# Side-chain swaps in an antibody Fv against glutaredoxin

The target was glutaredoxin from *Endozoicomonas montiporae*.

Target sequence: MRITMVKKRMADGLHCKKCIDVQKRLEESGFVSRITHFADYVENDAGSEGALLADYYQVDKAPFFIVEEEGKEARIYTIYFKLVKDVLEKTAA

Starting Fv, numbered sequentially along each chain: VH: QVQLVESGGGVVQPGRSLRLSCAASGFTISSYDMHWVRQTPDRGLEWVAIIRFLGGRKFYADSVKGRFTISRDNYKNTLYLQMNSLRAEDTAVYFCARPNQGASPFSAMKYWGQGTLVTVSS VL: DIQMTQSPSTLSASVGDRVTITCRASQSVREYLAWYQQKPGKAPKLLIYKGKKSDTGVPSRFSGSGSGTEFTLTISGLQPDDFVTYYCLQVFRGNTFGQGTKVEIK

Co-folded model of the target and the binder:
């Protein structure tokens, strides 16, 4: 299972407020190690990795998560608590 | 088994139009990103166009933008390339191609047709 | 737009030789580079994807390495059927082929 978190990076070089808040929740919950890859959606850079991913999956919100499993279609989460309930808690002992 | 069969190539004069078809079997064409790629002996392989699985969005190489249109007919399971305002430099063998995975970005093209020759000459 | 520079354009070798073909990207493509083999009159055949992963049924003498901006295809122990043309393709930002490398018998 691969989980990518896409965060928006503003023109001033800082991550968006919601991205910072969700990152902090991941860290406090102990789930941050479950994120296998981080990608930045750089504001005004359509060629940034996060922008390419947002365009491919047609996502207009940040942060968002891409959950990939072998042989399955990717699942997209734009709501942190849904990611926790549907994915992260189901694989915790 | 995955198969792609191109058709509609031929000899045409500059400024004319031609439509290529790519009949797909062994998979549902609307579940995959689909590509056109062309080849000449002196320029090699050149990517031409993509129609994406999600949303049916279309992207083109700068050399064909505004002149070529990629499309698909999901009922006929067929990909198309409408080529308008053809130029001598559009002379090439045209391939349709499918990536290995349908729901994955950044995927290499794995399945190819045998190609159809388009010759644009006076 | 990402430019792909493939080298050499032509490579002369003998059966059994070890050869390498290089692709350089103008910007990082991370791991998203593929290698293709193409025989005359045929469609390209996928050999390597994600820089180093072999496609199903590809002989083990073909291996890929690299990431970011520099990638290599290595053919260890060239066979008679390997004297054909090879292309790289980046798929990270759009799709860009290298110019190709023709491997010729010495």
């Amino acid at each position: 299972m691969r989980i990518t978190m896409v965060k928006k990076r503003m023109a001033d070089g800082l991550h968006c407020k919601k991205c910072i808040d969700v990152q902090k929740r991941l860290e406090e919950s102990g789930f941050v190690s479950r994120i296998t890859h981080f990608a930045d959606y750089v504001e005004n850079d359509a060629g940034s990795e996060g922008a390419l991913l947002a365009d491919y999956y047609q996502v207009d919100k940040a942060p968002f998560f891409i959950v990939e499993e072998e042989g399955k279609e990717a699942r997209i989460y734009t709501i942190y608590f849904k990611l926790v309930k549907d994915v992260l808690e189901k694989t915790a002992a | 088994q995955v198969q792609l069969v191109e058709s509609g190539g031929g000899v045409v004069q500059p400024g004319r139009s031609l439509r290529l078809s790519c009949a797909a079997s062994g998979f549902t064409i609307s579940s995959y990103d689909m590509h056109w790629v062309r080849q000449t002996p002196d320029r090699g392989l050149e990517w031409v166009a993509i129609i994406r699985f999600l949303g049916g969005r279309k992207f083109y190489a700068d050399s064909v933008k505004g002149r070529f249109t990629i499309s698909r007919d999901n009922y006929k399971n067929t990909l198309y390339l409408q080529m308008n305002s053809l130029r001598a430099e559009d002379t090439a063998v045209y391939f349709c191609a499918r990536p290995n995975q349908g729901a994955s970005p950044f995927s290499a093209m794995k399945y190819w047709g045998q190609g159809t020759l388009v010759t644009v000459s006076s | 737009d990402i430019q792909m520079t493939q080298s050499p354009s032509t490579l002369s070798a003998s059966v059994g030789d070890r050869v390498t073909i290089t692709c350089r990207a103008s910007q990082s493509v991370r791991e998203y580079l593929a290698w293709y083999q193409q025989k005359p009159g045929k469609a390209p055949k996928l050999l390597i994807y994600k820089g180093k992963k072999s496609d199903t049924g590809v002989p083990s003498r073909f291996s890929g390495s690299g990431s970011g901006t520099e990638f290599t295809l290595t053919i260890s122990g060239l066979q008679p059927d390997d004297f054909v043309t090879y292309y790289c393709l980046q798929v990270f930002r759009g799709n860009t082929f290298g110019q190709g490398t023709k491997v010729e018998i010495k």

Every structure and outcome below was computed rather than measured, so the effects are plausible but untested predictions.

## 1. Heavy-chain Gly102Pro

Heavy-chain Gly102, in CDR-H3, only grazed target Tyr56. Swapping it for proline was predicted to strengthen binding, and this variant became the baseline. The ring lay against the target's Gly71–Lys72–Glu73 loop, probably adding contact surface while stiffening CDR-H3. Heavy-chain Phe53 also settled onto target Tyr56 and Tyr57, although light-chain Arg93 lost a hydrogen bond to the backbone of target Gly47.

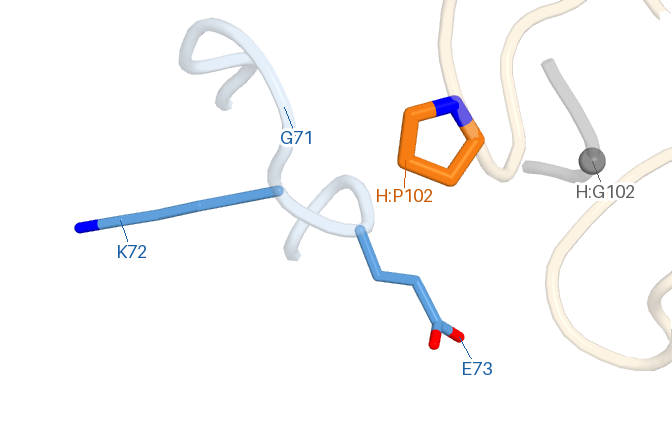
Heavy-chain Gly102Pro, with the old residue in gray, the new one in orange, and target Gly71, Lys72 and Glu73 in blue. Dashes in these pictures mark polar contacts in a single prediction; the text follows the consensus of the predictions, so the two can differ.

## 2. Heavy-chain Arg57Pro

In CDR-H2, heavy-chain Arg57 formed a salt bridge with target Asp55, hydrogen-bonded to its backbone and leaned on Gln58. With proline there, the modelled interaction got much weaker, and arginine stayed. The Fv could no longer be placed reliably on the target. Proline has neither a charge nor a hydrogen-bond donor to offer Asp55, and it may also have distorted the loop.

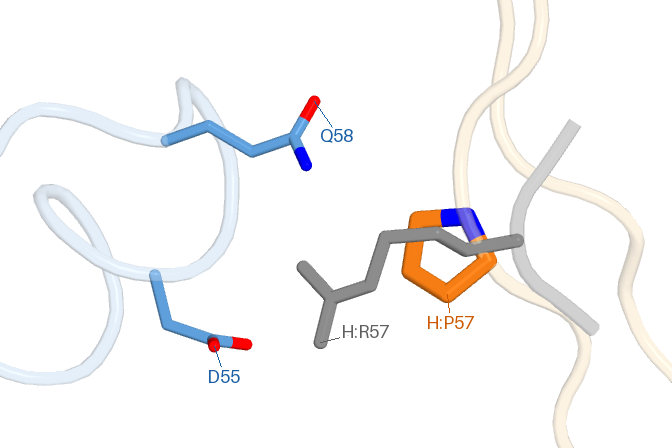
Heavy-chain Arg57Pro, overlaid on the baseline pose, with target Asp55 and Gln58.

## 3. Heavy-chain Pro105Ile and light-chain Lys50Glu

Heavy-chain Pro105, in CDR-H3, rested on target Leu53, Tyr56 and Tyr57, while light-chain Lys50, in CDR-L2, sat near the similarly positive target Arg2. Together these swaps left predicted binding about the same, and neither was kept.

Glu50 formed a salt bridge with Arg2, but light-chain Lys53 now brought its own positive charge close. Ile105 touched Leu53 and Tyr56 but missed Tyr57, and a few other heavy-chain contacts dropped away. Gains and losses may have cancelled.

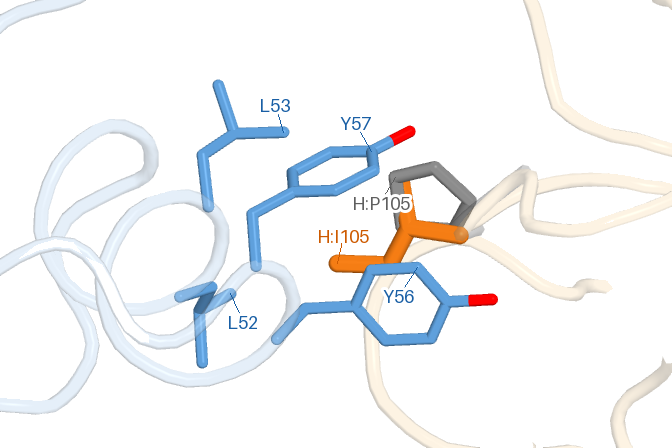
Heavy-chain Pro105Ile beside target Leu52, Leu53, Tyr56 and Tyr57.

## 4. Heavy-chain Pro102Ser

Serine replaced the heavy-chain proline that lay along target Gly71, Lys72 and Glu73. The swap was expected to hurt binding, so the baseline kept Pro102. Serine merely brushed Lys72, and the flanking heavy-chain Gln101 and Ala103 each lost a contact with that loop. Like glycine, serine probably lacked the shape and rigidity to hold this stretch against the target.

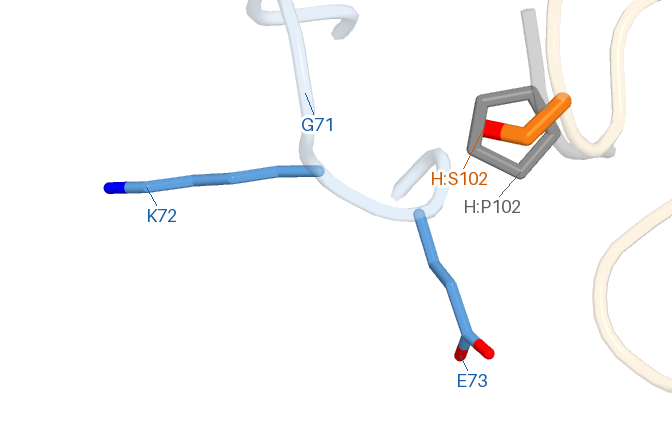
Heavy-chain Pro102Ser with target Gly71, Lys72 and Glu73.

## 5. Heavy-chain Pro105Leu and light-chain Tyr32Val

This variant changed heavy-chain Pro105, seated on target Leu53, Tyr56 and Tyr57, along with light-chain Tyr32 in CDR-L1, which hydrogen-bonded to target Glu49. Predicted binding weakened sharply, and both swaps were dropped. No dependable binding geometry emerged. Valine cannot make the tyrosine's hydrogen bond, and the earlier tolerance of isoleucine at 105 cast some suspicion on Tyr32Val, but leucine's different shape could also have been responsible.

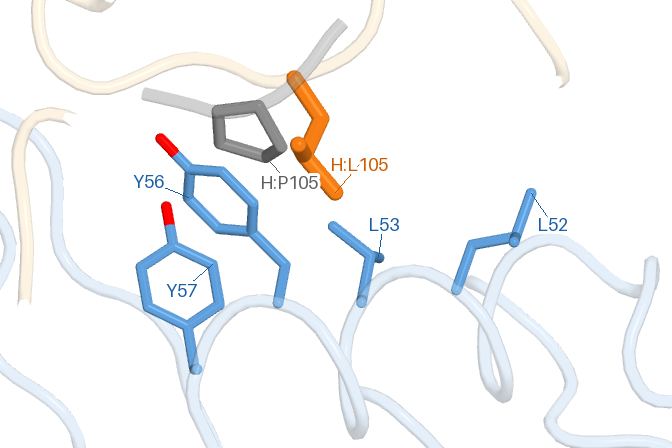
Heavy-chain Pro105Leu with target Leu52, Leu53, Tyr56 and Tyr57.

## 6. Light-chain Phe92Trp

Light-chain Phe92, in CDR-L3, lay against target Glu49 and Leu52. Enlarging it to tryptophan made little difference to the modelled interaction, and phenylalanine remained. Trp92 covered the same residues, while light-chain Arg30 and Tyr32 each lost a contact with Glu49. The larger ring apparently fitted, at some cost to its neighbours.

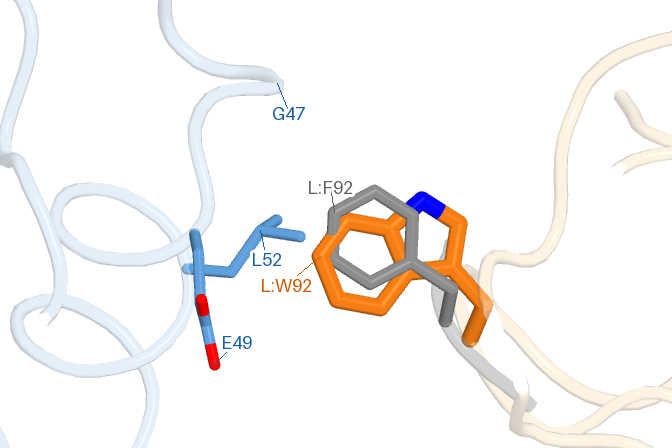
Light-chain Phe92Trp near target Gly47, Glu49 and Leu52.

## 7. Heavy-chain Arg57Tyr and light-chain Tyr32Gln

Both original residues engaged target carboxylates: heavy-chain Arg57 paired with Asp55, and light-chain Tyr32 hydrogen-bonded to Glu49. The double swap was predicted to weaken binding greatly and was discarded. The complex was too uncertain to read new contacts from. Tyrosine lacks arginine's charge and glutamine lacks tyrosine's ring and reach, so either swap could have done the damage.

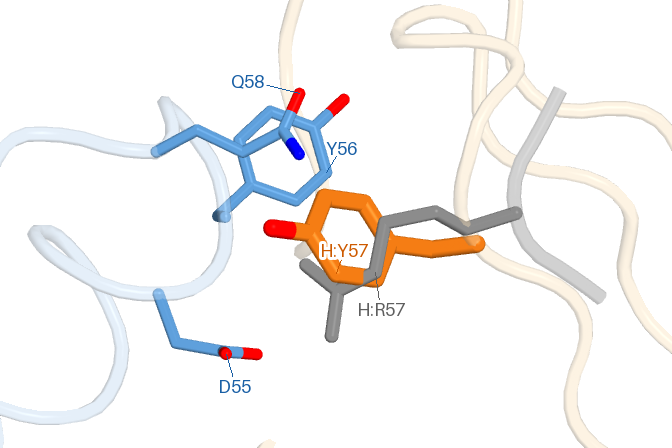
Heavy-chain Arg57Tyr, superimposed on the baseline pose, with target Asp55, Tyr56 and Gln58.

## 8. Heavy-chain Gly55Ser and light-chain Lys50Glu

Heavy-chain Gly55, in CDR-H2, just skimmed target Gln58, and light-chain Lys50 faced target Arg2. These swaps were expected neither to help nor to hurt appreciably, and the baseline stood. Ser55 stayed peripheral, and adjacent heavy-chain Leu54 lost touch with target Tyr57 and Gln58. Glu50 again bridged to Arg2, and again light-chain Lys53 ended up near that arginine, perhaps offsetting the benefit.

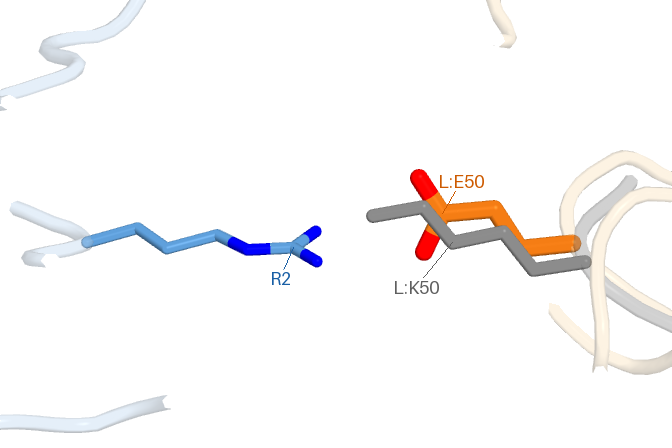
Light-chain Lys50Glu and target Arg2.

## 9. Heavy-chain Arg57Leu and Gln101His

Heavy-chain Arg57 held target Asp55, while heavy-chain Gln101, in CDR-H3, hydrogen-bonded to target Glu70 and the Gly71 backbone. With leucine and histidine in their places, the modelled interaction got far weaker, and neither was carried forward. The Fv found no convincing orientation. Losing the Asp55 salt bridge was the likeliest cause, given the earlier Arg57 variants, though histidine may have contributed.

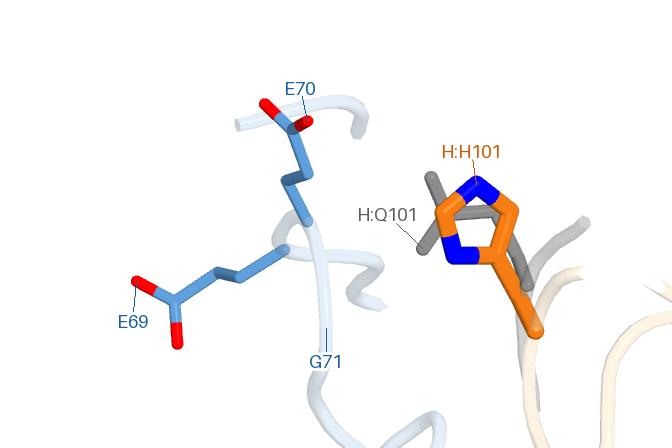
Heavy-chain Gln101His with target Glu69, Glu70 and Gly71.

## 10. Heavy-chain Ala103Ser

Heavy-chain Ala103, in CDR-H3, touched target Glu73 and hydrogen-bonded through its backbone to target Tyr57. Serine was expected to help binding, and it joined the baseline. It preserved the Tyr57 bond and added one to the backbone of target Ala74, while heavy-chain Ser31 gained one to Glu73. A small hydroxyl seemed to suit this polar loop, offering a hydrogen bond with little extra bulk.

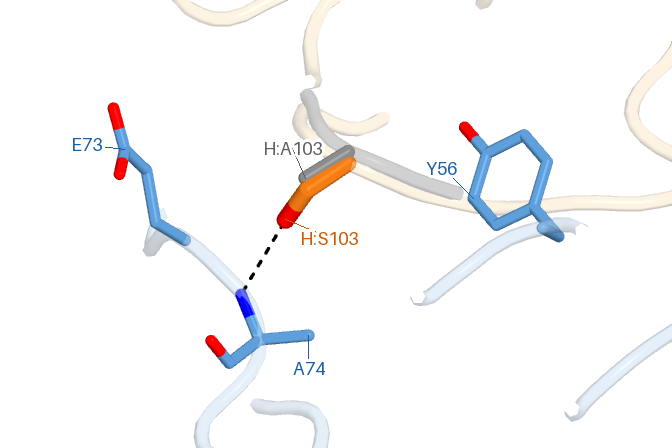
Heavy-chain Ala103Ser among target Tyr56, Glu73 and Ala74.

## 11. Heavy-chain Ser104Thr

Next along CDR-H3, heavy-chain Ser104 hydrogen-bonded to target Glu68 and, through its backbone, to Tyr56. Predicted binding hardly moved with threonine, so serine was retained. Thr104 kept the backbone bond but lost Glu68, while light-chain Arg93 picked up contacts with target Gly47, possibly an even trade.

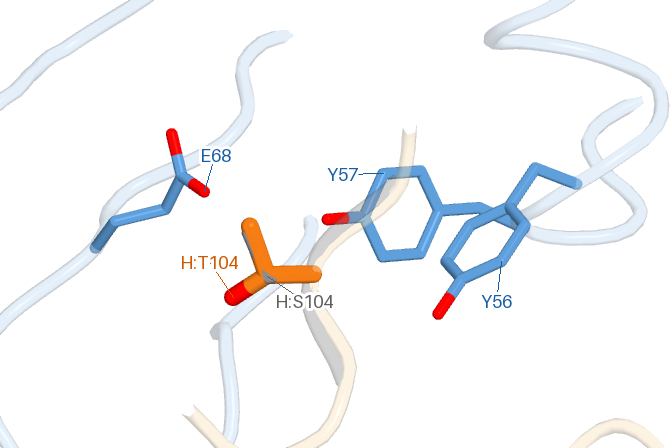
Heavy-chain Ser104Thr with target Tyr56, Tyr57 and Glu68.

## 12. Heavy-chain Gln101Leu

In this baseline, heavy-chain Gln101 rested on target Glu70 and hydrogen-bonded to the Gly71 backbone. Leucine was predicted to weaken binding and was not adopted. It made no consistent contact with the target, and heavy-chain Pro102 came away from Gly71, Lys72 and Glu73. The glutamine amide probably acted as a tether that kept the proline seated, something a hydrocarbon side chain could not do.

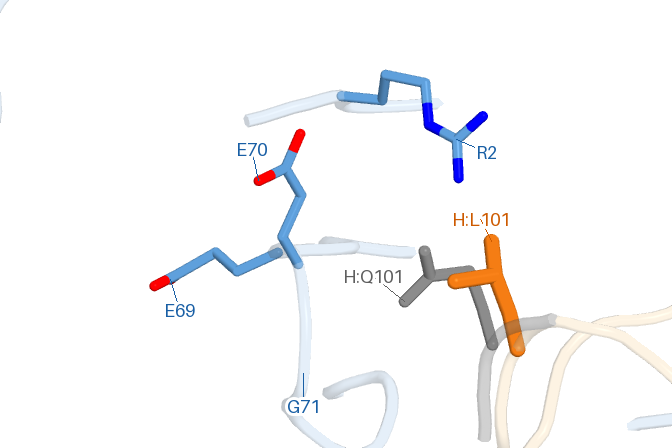
Heavy-chain Gln101Leu with target Arg2, Glu69, Glu70 and Gly71.

## 13. Heavy-chain Phe53His and light-chain Arg30Lys

Heavy-chain Phe53, in CDR-H2, lay on target Tyr56 and Tyr57, and light-chain Arg30, in CDR-L1, formed a salt bridge with target Glu49. The modelled interaction got stronger with the two swaps, and both entered the baseline.

Lys30 preserved the salt bridge, while His53 exchanged aromatic packing for a hydrogen bond to target Glu73. Heavy-chain Ser103 also bonded to Glu73 as Ser31 let go, and heavy-chain Leu54 shifted from target Gln58 onto Tyr56. Better polar pairing around Glu73 was a plausible explanation, but neither swap was tested alone.

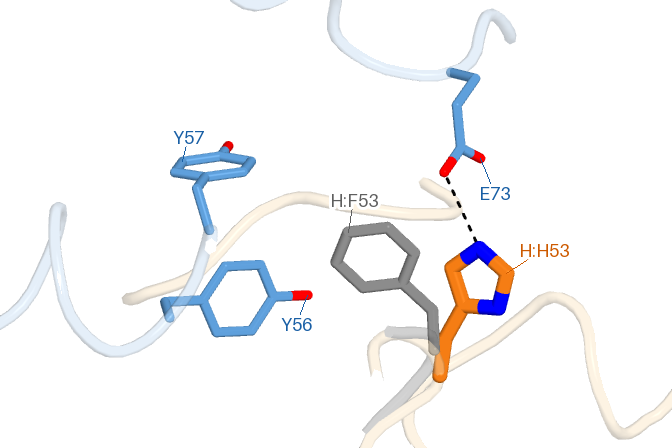
Heavy-chain Phe53His beside target Tyr56, Tyr57 and Glu73.

## 14. Heavy-chain Phe106Gln and light-chain Tyr32Trp

Heavy-chain Phe106, in CDR-H3, covered Glu49, Leu52 and Leu53 on the target helix, and light-chain Tyr32 both touched and hydrogen-bonded to Glu49. This pair of swaps was expected to hurt binding severely, leaving the baseline unchanged. No trustworthy arrangement of the complex was found. Glutamine would be a poor partner for two leucines, and tryptophan brings more bulk without the hydroxyl, but their effects could not be separated.

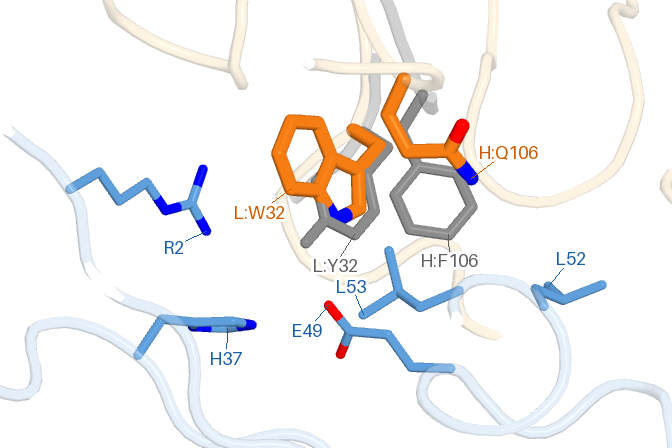
Heavy-chain Phe106Gln and light-chain Tyr32Trp, overlaid on the baseline pose, with target Arg2, His37, Glu49, Leu52 and Leu53.

## 15. Heavy-chain Ser104Thr

This swap recurred on the updated baseline, where heavy-chain Ser104 still bonded to target Tyr56 and Glu68. The modelled interaction was essentially unchanged, and serine stayed. This time threonine kept both hydrogen bonds, suggesting that its extra methyl group was tolerated but added little.

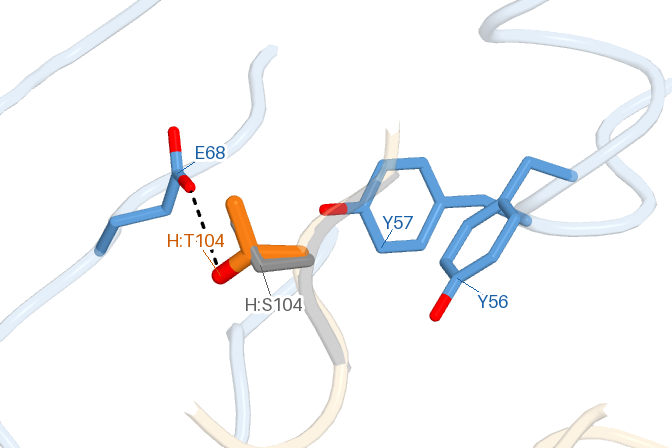
Heavy-chain Ser104Thr alongside target Tyr56, Tyr57 and Glu68.

## The resulting design

Variant 13 was the best overall, and was predicted to bind far more strongly than the starting Fv. It carried heavy-chain Phe53His, Gly102Pro and Ala103Ser, with light-chain Arg30Lys.

Final sequence: VH: QVQLVESGGGVVQPGRSLRLSCAASGFTISSYDMHWVRQTPDRGLEWVAIIRHLGGRKFYADSVKGRFTISRDNYKNTLYLQMNSLRAEDTAVYFCARPNQPSSPFSAMKYWGQGTLVTVSS VL: DIQMTQSPSTLSASVGDRVTITCRASQSVKEYLAWYQQKPGKAPKLLIYKGKKSDTGVPSRFSGSGSGTEFTLTISGLQPDDFVTYYCLQVFRGNTFGQGTKVEIK

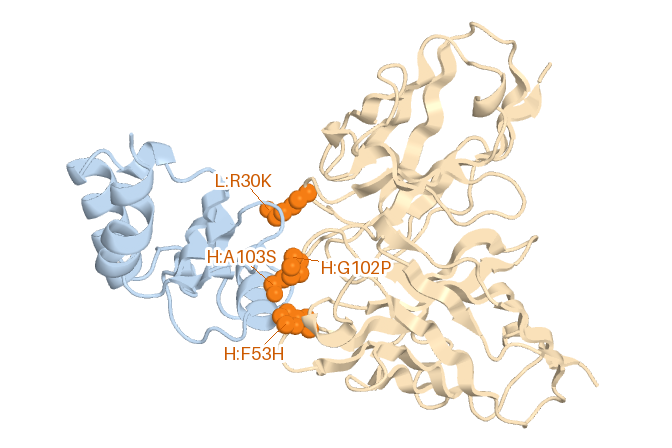
The final complex, with the target in pale blue, the Fv in pale orange and side chains that differ from the start as orange spheres.

## What this target wants from a binder

Along the target helix, the predictions favored nonpolar packing flanked by positive charges. Heavy-chain Phe106 and light-chain Phe92 covered the target's Leu52–Leu53 patch, while heavy-chain Leu54 and Pro105 met Tyr56 and Tyr57, and heavy-chain Asp33 hydrogen-bonded to Tyr56. Heavy-chain Arg52 and Arg57 paired with target Asp55, and light-chain Lys30 and Tyr32 with target Glu49.

From target Glu68 to Glu73, they favored hydrogen-bonding side chains around a rigid residue: on the heavy chain, glutamine at 101, proline at 102, and small hydroxyls at 103 and 104. Heavy-chain His53 fitted this pattern, though its predicted benefit was seen only alongside light-chain Lys30.

The predictions argued against replacing heavy-chain Arg57, or putting leucine at 101 or glycine or serine at 102. Light-chain Tyr32 and heavy-chain Phe106 also looked worth preserving, although that evidence came only from double swaps. Extra bulk at light-chain 92 or heavy-chain 104 brought no predicted gain, nor did the variants with glutamate at light-chain 50.